Substitutions in a minibinder against an LTXXQ motif family protein

The target is an LTXXQ motif family protein from Burkholderiaceae.

Target sequence: MTVATHDQVDTRISGLHTRLQITAAQEDLWQKVAQVMRDNAGTMDSLRQTRASHANSMSAVDDLKSYGQIADAHADGIRKLTSAFQALYDSMSDVQKKNADLIFQTDHHHSAKKG

Starting binder sequence: SKAEEIAKLLEKLSPEDREEVIALLIALAKLAEEQAGDSEDFKKAMRYYFRLIALNGYANEKVIRTLRKILDIIFSDN

Here is the predicted structure of the unmutated complex.
Amino acid sequence: MTVATHDQVDTRISGLHTRLQITAAQEDLWQKVAQVMRDNAGTMDSLRQTRASHANSMSAVDDLKSYGQIADAHADGIRKLTSAFQALYDSMSDVQKKNADLIFQTDHHHSAKKG
Amino acid sequence: SKAEEIAKLLEKLSPEDREEVIALLIALAKLAEEQAGDSEDFKKAMRYYFRLIALNGYANEKVIRTLRKILDIIFSDN
Repeated sequence: MTVATHDQVDTRISGLHTRLQITAAQEDLWQKVAQVMRDNAGTMDSLRQTRASHANSMSAVDDLKSYGQIADAHADGIRKLTSAFQALYDSMSDVQKKNADLIFQTDHHHSAKKG
Repeated sequence: SKAEEIAKLLEKLSPEDREEVIALLIALAKLAEEQAGDSEDFKKAMRYYFRLIALNGYANEKVIRTLRKILDIIFSDN
């Protein structure tokens, strides 16, 4: 049940390593990004499994608490990913940064220029 | 209204996907609130964090597409 999520994230990790042209000097920073991505997927799978296992027995209050737990996990995961990605990005050459910016914008043609 | 448009998008989702979209919206808002000095900073932060969620890839495509559409509606950026 959770295998598809890991395959999805592993595929994304491998593709990004190639597309971002991660150098040997950057490998440690990249591994931190990749680990956060895997951890986030694992956390999400675990929480979905726990919620699913209790779905038919949850009171309305239990439901809200489980929902809040999921939202908190997403926020924590995003915060960790932001930190790890920023560290990697700061290590990048200008050319790599431009490439990363384009990849980061794949769901939109333009993004606001950082000021 | 924006609320009606968002409700229609959420109605198309399975209960599981709907709950995930809502949880992500709450998470994005929490994080953006930490960054925002004004409403424009809040919008920029929301879009930034959304891109990180999409990059990570642990949410299914239907959830990601719906979340994106909701953010577009909320901010009217089209």

Every structure and outcome here is computed rather than measured in an assay.

E34S/L55Y is predicted to diminish binding sharply relative to the starting design, which is the reference until a variant improves on it. Binder Glu34, on helix 2, forms a salt bridge with target Arg79 that serine cannot replace. On helix 3, Tyr55 keeps leucine's contact with target Leu16 and also reaches Ile103, Phe104, Asp107 and His108, while binder Ala23 and Tyr48 lose some packing. The missing charge pair is a plausible cost, but the two substitutions cannot be separated here.

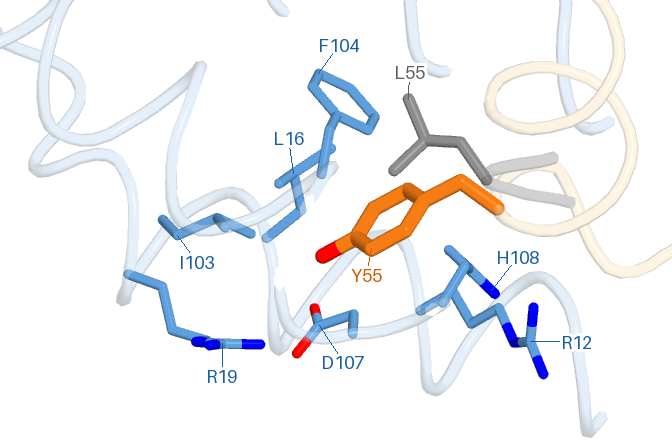
L55Y, with the old side chain in gray, the new one in orange, and target residues including Leu16, Ile103 and Phe104 in blue. Only one of the repeated predictions is pictured each time, with dashes for its possible hydrogen bonds; the text counts only contacts that most of the models share.

R47Y/Y49A is predicted to boost binding and becomes the reference. Binder position 47 has no stable contact with the target as either residue, and shortening Tyr49 removes its contact with target Ile78. Helix 2 also settles differently: binder Ala23 and Ala27 gain contacts with target Ile70 and Ala71, respectively, as Ala23 and Ile26 let go of target Tyr67. Removing a bulky ring may let the helices seat better, though R47Y could contribute indirectly.

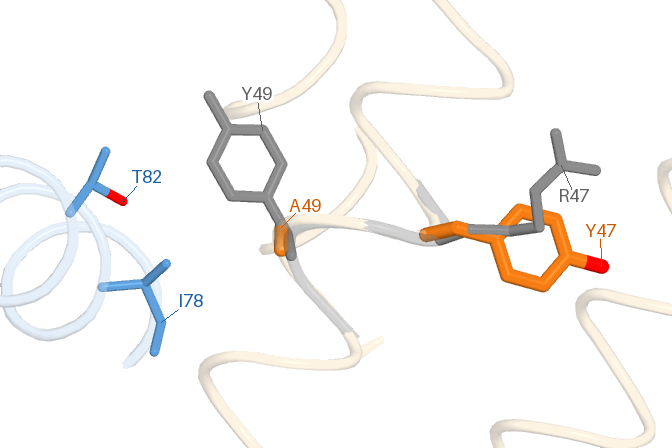
Y49A and R47Y, shown with target Ile78 and Thr82.

A further boost in binding is predicted for L31V/L52M, and both substitutions join the reference. Binder Val31 stays against target Ala75 and Ile78 but no longer reaches Arg79. Binder Met52 keeps target Ile78, Leu81 and Phe104 and gives up Thr82. Among other adjustments, binder Ala49 now meets target Ile78, and Ala23 regains a backbone hydrogen bond to target Tyr67. Compact valine and flexible methionine may together fit this largely hydrophobic surface better than the leucines.

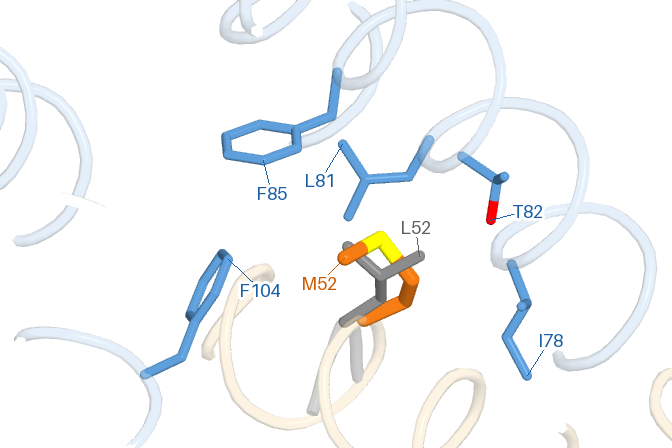
L52M among target Ile78, Leu81, Thr82, Phe85 and Phe104.

E20Y/K43Q is predicted to diminish binding and is set aside. Binder Glu20 makes a salt bridge with target Arg48 and a hydrogen bond to His74. Tyrosine trades both for packing against target Thr2 and His74, and binder Ala23 loses contacts too. Binder position 43 stays off the target before and after, so the lost carboxylate is the likelier cause.

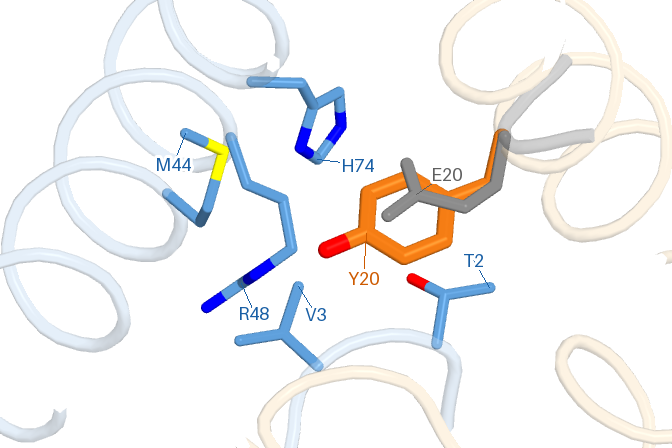
E20Y with target residues including Thr2, Arg48 and His74.

With I26N/I53A, predicted binding is greatly diminished, and the reference stands. Binder Ile26 lies against target Tyr67 and Ala71, which polar asparagine only grazes. Binder Ala53 still touches target Ile78, but the pose shifts, binder Ala49 and Met52 come away from that residue, and Asn56 loses its hydrogen bond to the backbone of target Met37. One or both isoleucines probably help hold the helices in register.

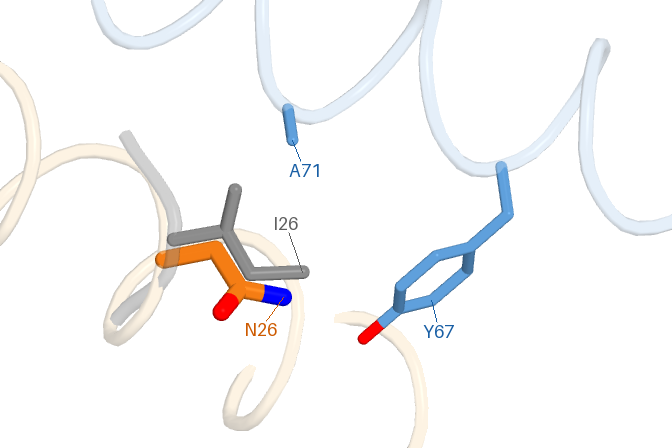
I26N beside target Tyr67 and Ala71.

A49Y/Y58F is also predicted to diminish binding by a wide margin. Binder Tyr58, in the loop after helix 3, rests against target Asn40, Ala41, Met44 and His74 and hydrogen-bonds to that histidine. Phenylalanine, lacking the hydroxyl, retains only the packing with target His74. The restored binder Tyr49 covers target Ile78 and Thr82, while Met52 loses its own contact with target Ile78. A looser loop and crowding by the larger ring could each contribute, and neither substitution is kept.

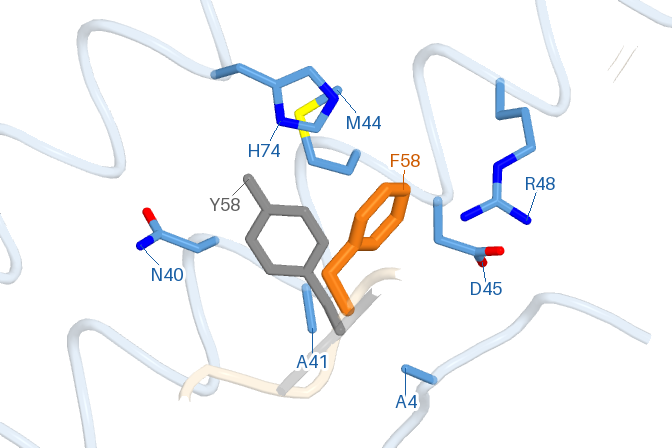
Y58F with target residues including Asn40, Ala41, Met44 and His74.

L24F/R51K diminishes predicted binding and is dropped. Binder Phe24 sits against target His74 as leucine does, and binder Lys51 keeps both arginine's positive charge and its contacts with target Phe104 and His108. Binder Met52 even gains a contact with target Phe85. The contacts do not explain the decline.

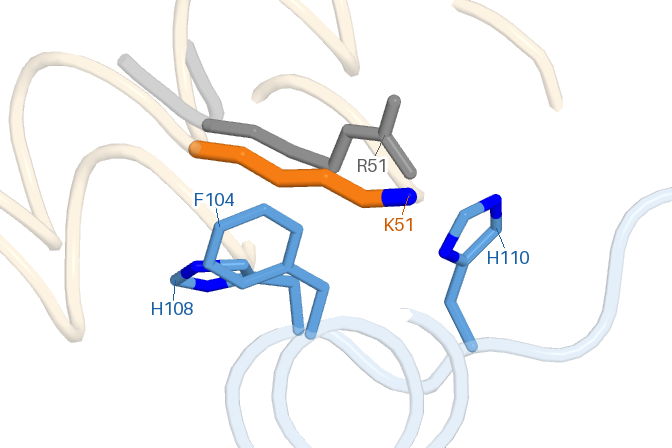
R51K near target Phe104, His108 and His110.

D41E/N56G leaves predicted binding essentially unchanged, so the reference is retained. Binder position 41 has no lasting contact with either acid in place. Binder Asn56 hydrogen-bonds to target Asn40 and the Met37 backbone and touches Met37 and Leu81, and glycine gives up nearly all of this. The backbone of binder Ala54 gains a hydrogen bond to target Arg12, which may compensate. Alternatively, asparagine's bonds may be worth little overall, since polar groups must shed water to form them.

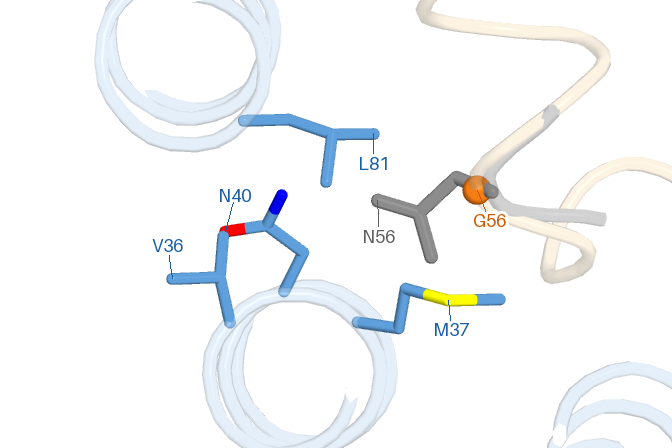
N56G with target Val36, Met37, Asn40 and Leu81.

For Y48F/L55Y, binding is predicted to hold about level, and the variant is not adopted. Binder Phe48 meets target Thr82 just as tyrosine does. Binder Tyr55 keeps target Leu16 and Phe104, exchanges Phe85 for Ile103, and hydrogen-bonds to the Ile103 backbone. New hydrogen bonds also link the binder backbone to target Arg12 and Gln8, with no net benefit. Tolerance of L55Y here points toward E34S as the liability in the first variant, although the backgrounds differ.

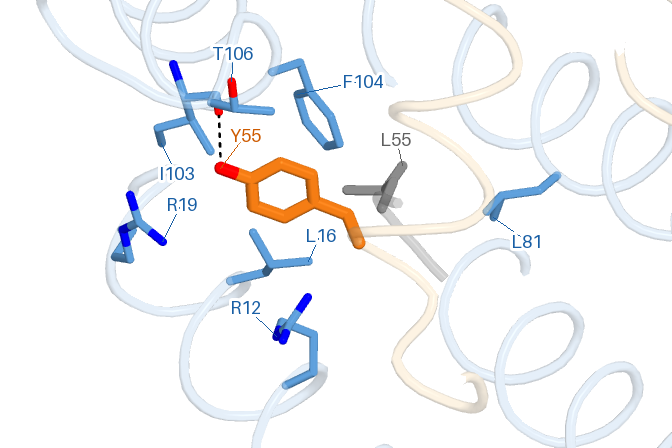
L55Y with target residues including Arg12, Leu16, Ile103 and Phe104.

L24F/A54G is predicted to diminish binding severely and is discarded. Binder Phe24 again lies against target His74. Binder Gly54 makes a backbone hydrogen bond to target Arg12, which alanine only brushes, but binder Ala23 loses its hydrogen bond to target Tyr67 and its packing with Ala71. Both variants carrying L24F fare poorly, which casts suspicion on the ring without isolating it. Glycine may add to the cost by destabilizing helix 3.

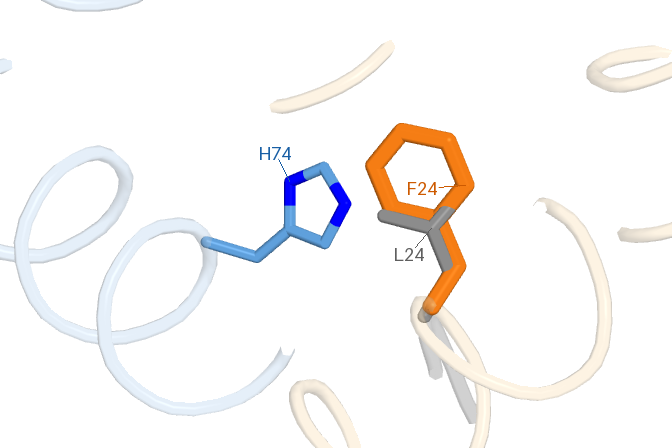
L24F next to target His74.

Binding is predicted to diminish with K43E/Y58F, leaving the reference in place. Binder Glu43 makes only glancing contact with target His109. Binder Phe58 once more lacks the hydrogen bond to target His74, and this time keeps only Met44 as a packing partner. The repeated loss suggests that the tyrosine hydroxyl positions the whole ring against this patch.

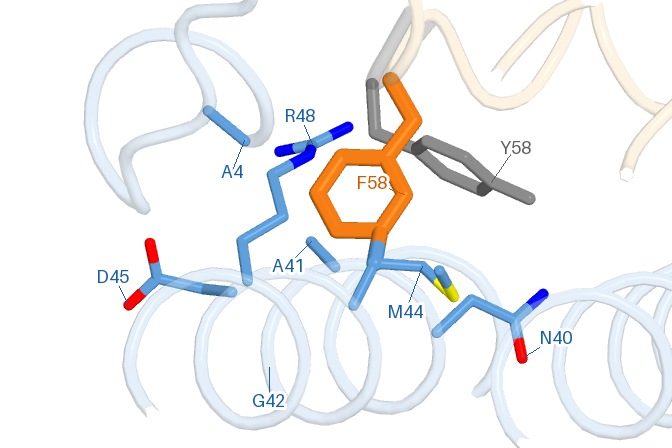
Y58F with target residues including Asn40, Ala41 and Met44.

D17W/A27N is predicted to diminish binding drastically and is not carried forward. The binder can no longer be placed reliably on the target, so its new contacts are unknown. In the reference, binder Asp17 has no steady partner on the target, whereas Ala27 fits against target His74 and Ala75. A larger, polar residue may not fit where the helices approach so closely, though the tryptophan cannot be ruled out.

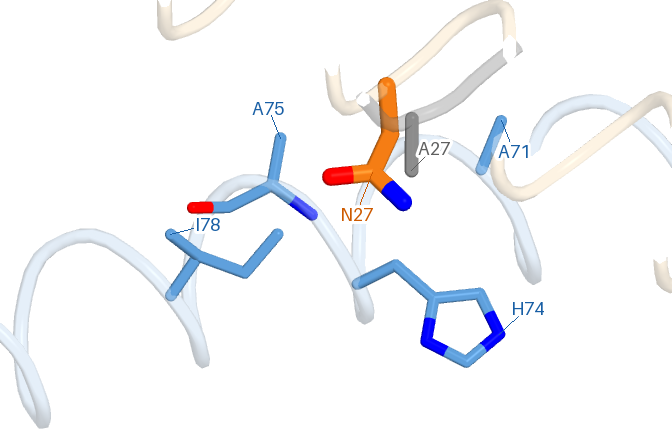
A27N with target Ala71, His74, Ala75 and Ile78.

A27H/R51N likewise greatly diminishes predicted binding and is rejected. The pose is again too uncertain to interpret. The substitutions replace binder Ala27, which faces target His74 and Ala75, and binder Arg51, which lies along target Phe104 and His108. Enlarging Ala27 is the feature shared with the preceding variant, which strengthens the inference that space there is limited.

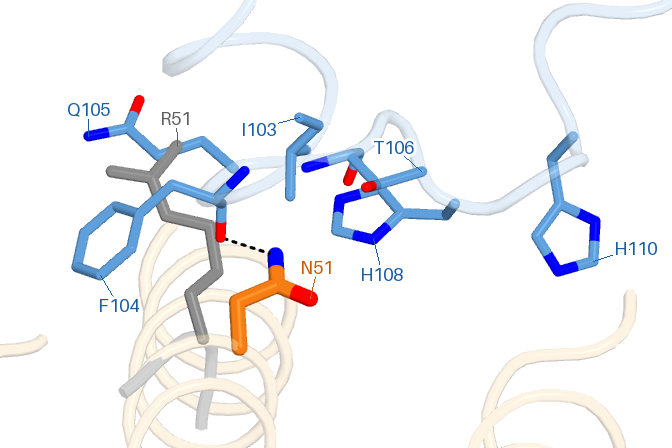
R51N with target residues including Phe104, His108 and His110.

M52A/A54E is expected to diminish binding, and the reference stays. Binder Ala52 is too short to do more than skim target Ile78, Leu81 and Phe104, all of which methionine contacts. Binder Glu54 remains at the fringe of target Arg12 and forms no salt bridge despite the opposite charges. An underfilled hydrophobic patch is the simplest reading, though the glutamate may also carry a cost.

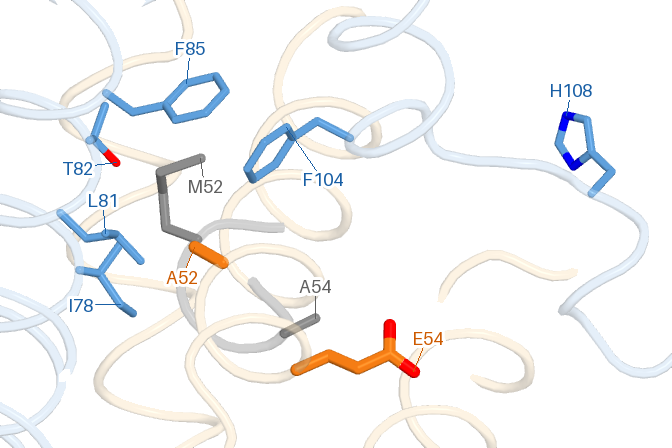
M52A and A54E, with target residues including Ile78, Leu81 and Phe104.

Little change in binding is predicted for I26Y/M52V, which does not replace the reference. Binder Tyr26 keeps target Ala71 but loses Tyr67, and binder Val52 keeps target Ile78 and Leu81 but loses Phe104. The backbone hydrogen bond from binder Ala54 to target Arg12 returns. Unlike the earlier Asn26 and Ala52, both new binder residues preserve part of the nonpolar packing, which may be enough.

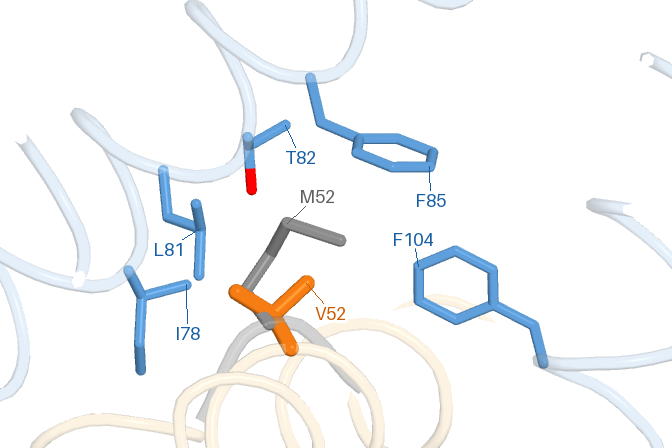
M52V among target Ile78, Leu81, Thr82, Phe85 and Phe104.

E20Y/D77L is predicted to diminish binding and is left behind. Binder Tyr20 again gives up the salt bridge to target Arg48 and the hydrogen bond to His74, lying against Thr2 and His74 instead. Binder position 77 makes no consistent contact either way, and a new backbone hydrogen bond between binder Tyr58 and target Ala4 does not rescue the variant. E20Y has now accompanied a decline with two different partners outside the interface, which supports a role for the glutamate.

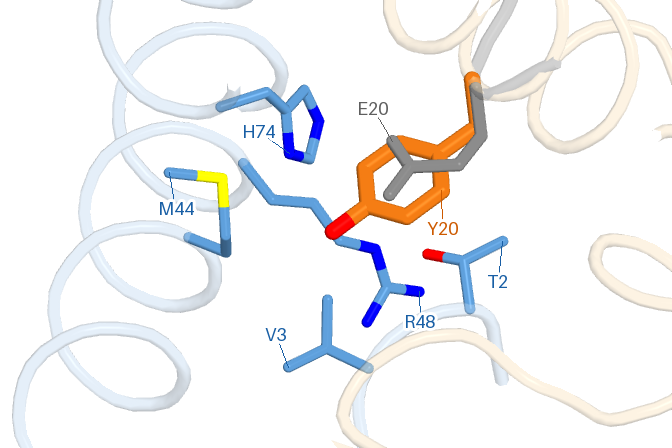
E20Y with target Thr2, Val3, Met44, Arg48 and His74.

Predicted binding diminishes steeply with L24N/M52L, so neither substitution is retained. Binder Asn24 stays on target His74 and adds a hydrogen bond to it, while binder Leu52 contacts target Ile78, Leu81 and Thr82 but not Phe104. Binder Ala49 leaves target Ile78, and binder Asn56 detaches from target Met37. Because earlier references carry Leu52, placing a polar amide at position 24 is the more suspect change, but the reversion may contribute.

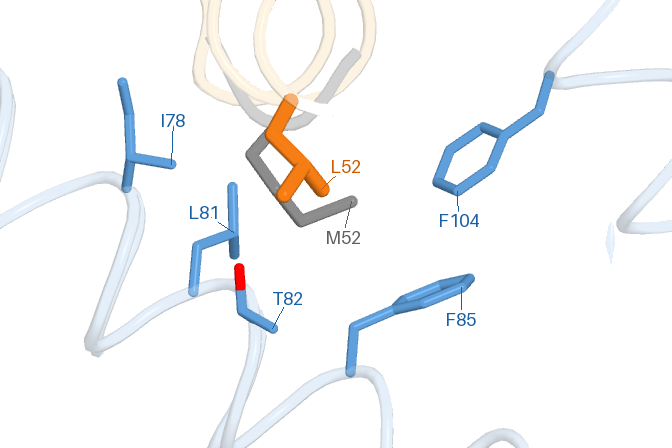
M52L among target Ile78, Leu81, Thr82, Phe85 and Phe104.

E16N/R51A is predicted to leave binding about the same, and the reference is unchanged. Binder position 16 does not engage the target as either residue. Binder Ala51 loses arginine's contacts with target Phe104 and His108 at no evident cost. This suggests that Arg51 is dispensable, and that L24F and A27H are the likelier liabilities in the earlier variants that also altered it.

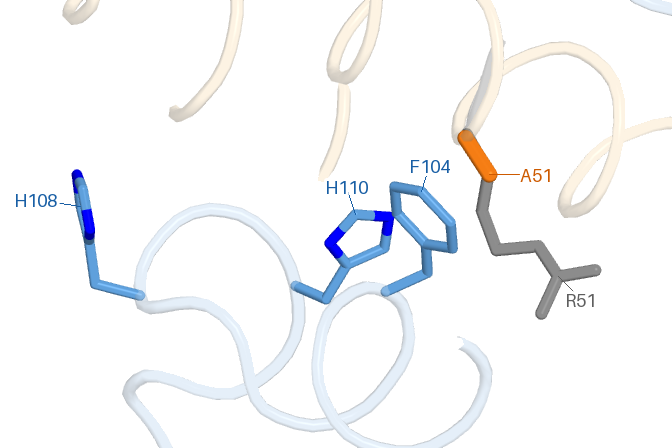
R51A near target Phe104, His108 and His110.

The best design overall carries L31V/R47Y/Y49A/L52M. It is predicted to bind far better than the starting design, and its interface is modelled with confidence.

Final binder sequence: SKAEEIAKLLEKLSPEDREEVIALLIALAKVAEEQAGDSEDFKKAMYYAFRMIALNGYANEKVIRTLRKILDIIFSDN

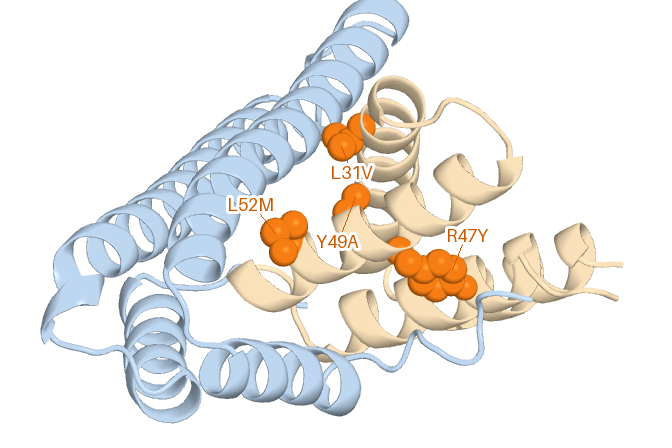
The whole final complex, with the target in pale blue, the binder in pale orange and the side chains that differ from the start as orange spheres.

The predictions favor a binder whose helices 2 and 3 present a closely fitted nonpolar face to the target helix running from Tyr67 to Phe85. On the binder, that means alanine at 27, leucine at 24, a sizeable hydrophobic or aromatic residue at 26, and Val31, Ala49, Met52 and Ile53 gathered around target Ile78. Binder position 52 appears to need enough side chain to reach target Ile78 and Leu81, as methionine and valine do. Leucine or tyrosine at 55 extends the face to target Leu16 and Phe104.

Around that face, the predictions favor keeping binder Glu20 paired with target Arg48 and His74, binder Tyr58 hydrogen-bonded to target His74, and probably binder Glu34 paired with target Arg79. Binder Glu19 and Lys30 form salt bridges with target Arg51 and Asp72, respectively, but their worth is untested. The side chains of binder Arg51 and Asn56 appear replaceable despite their contacts.

The binder changes to avoid are larger residues at 27 or 49, phenylalanine or asparagine at 24, stripping hydrophobic bulk from 26, 52 or 53, and losing the carboxylate at 20 or the hydroxyl at 58. Since every variant pairs two substitutions, these preferences are inferences, firmest where a pattern recurs with different partners.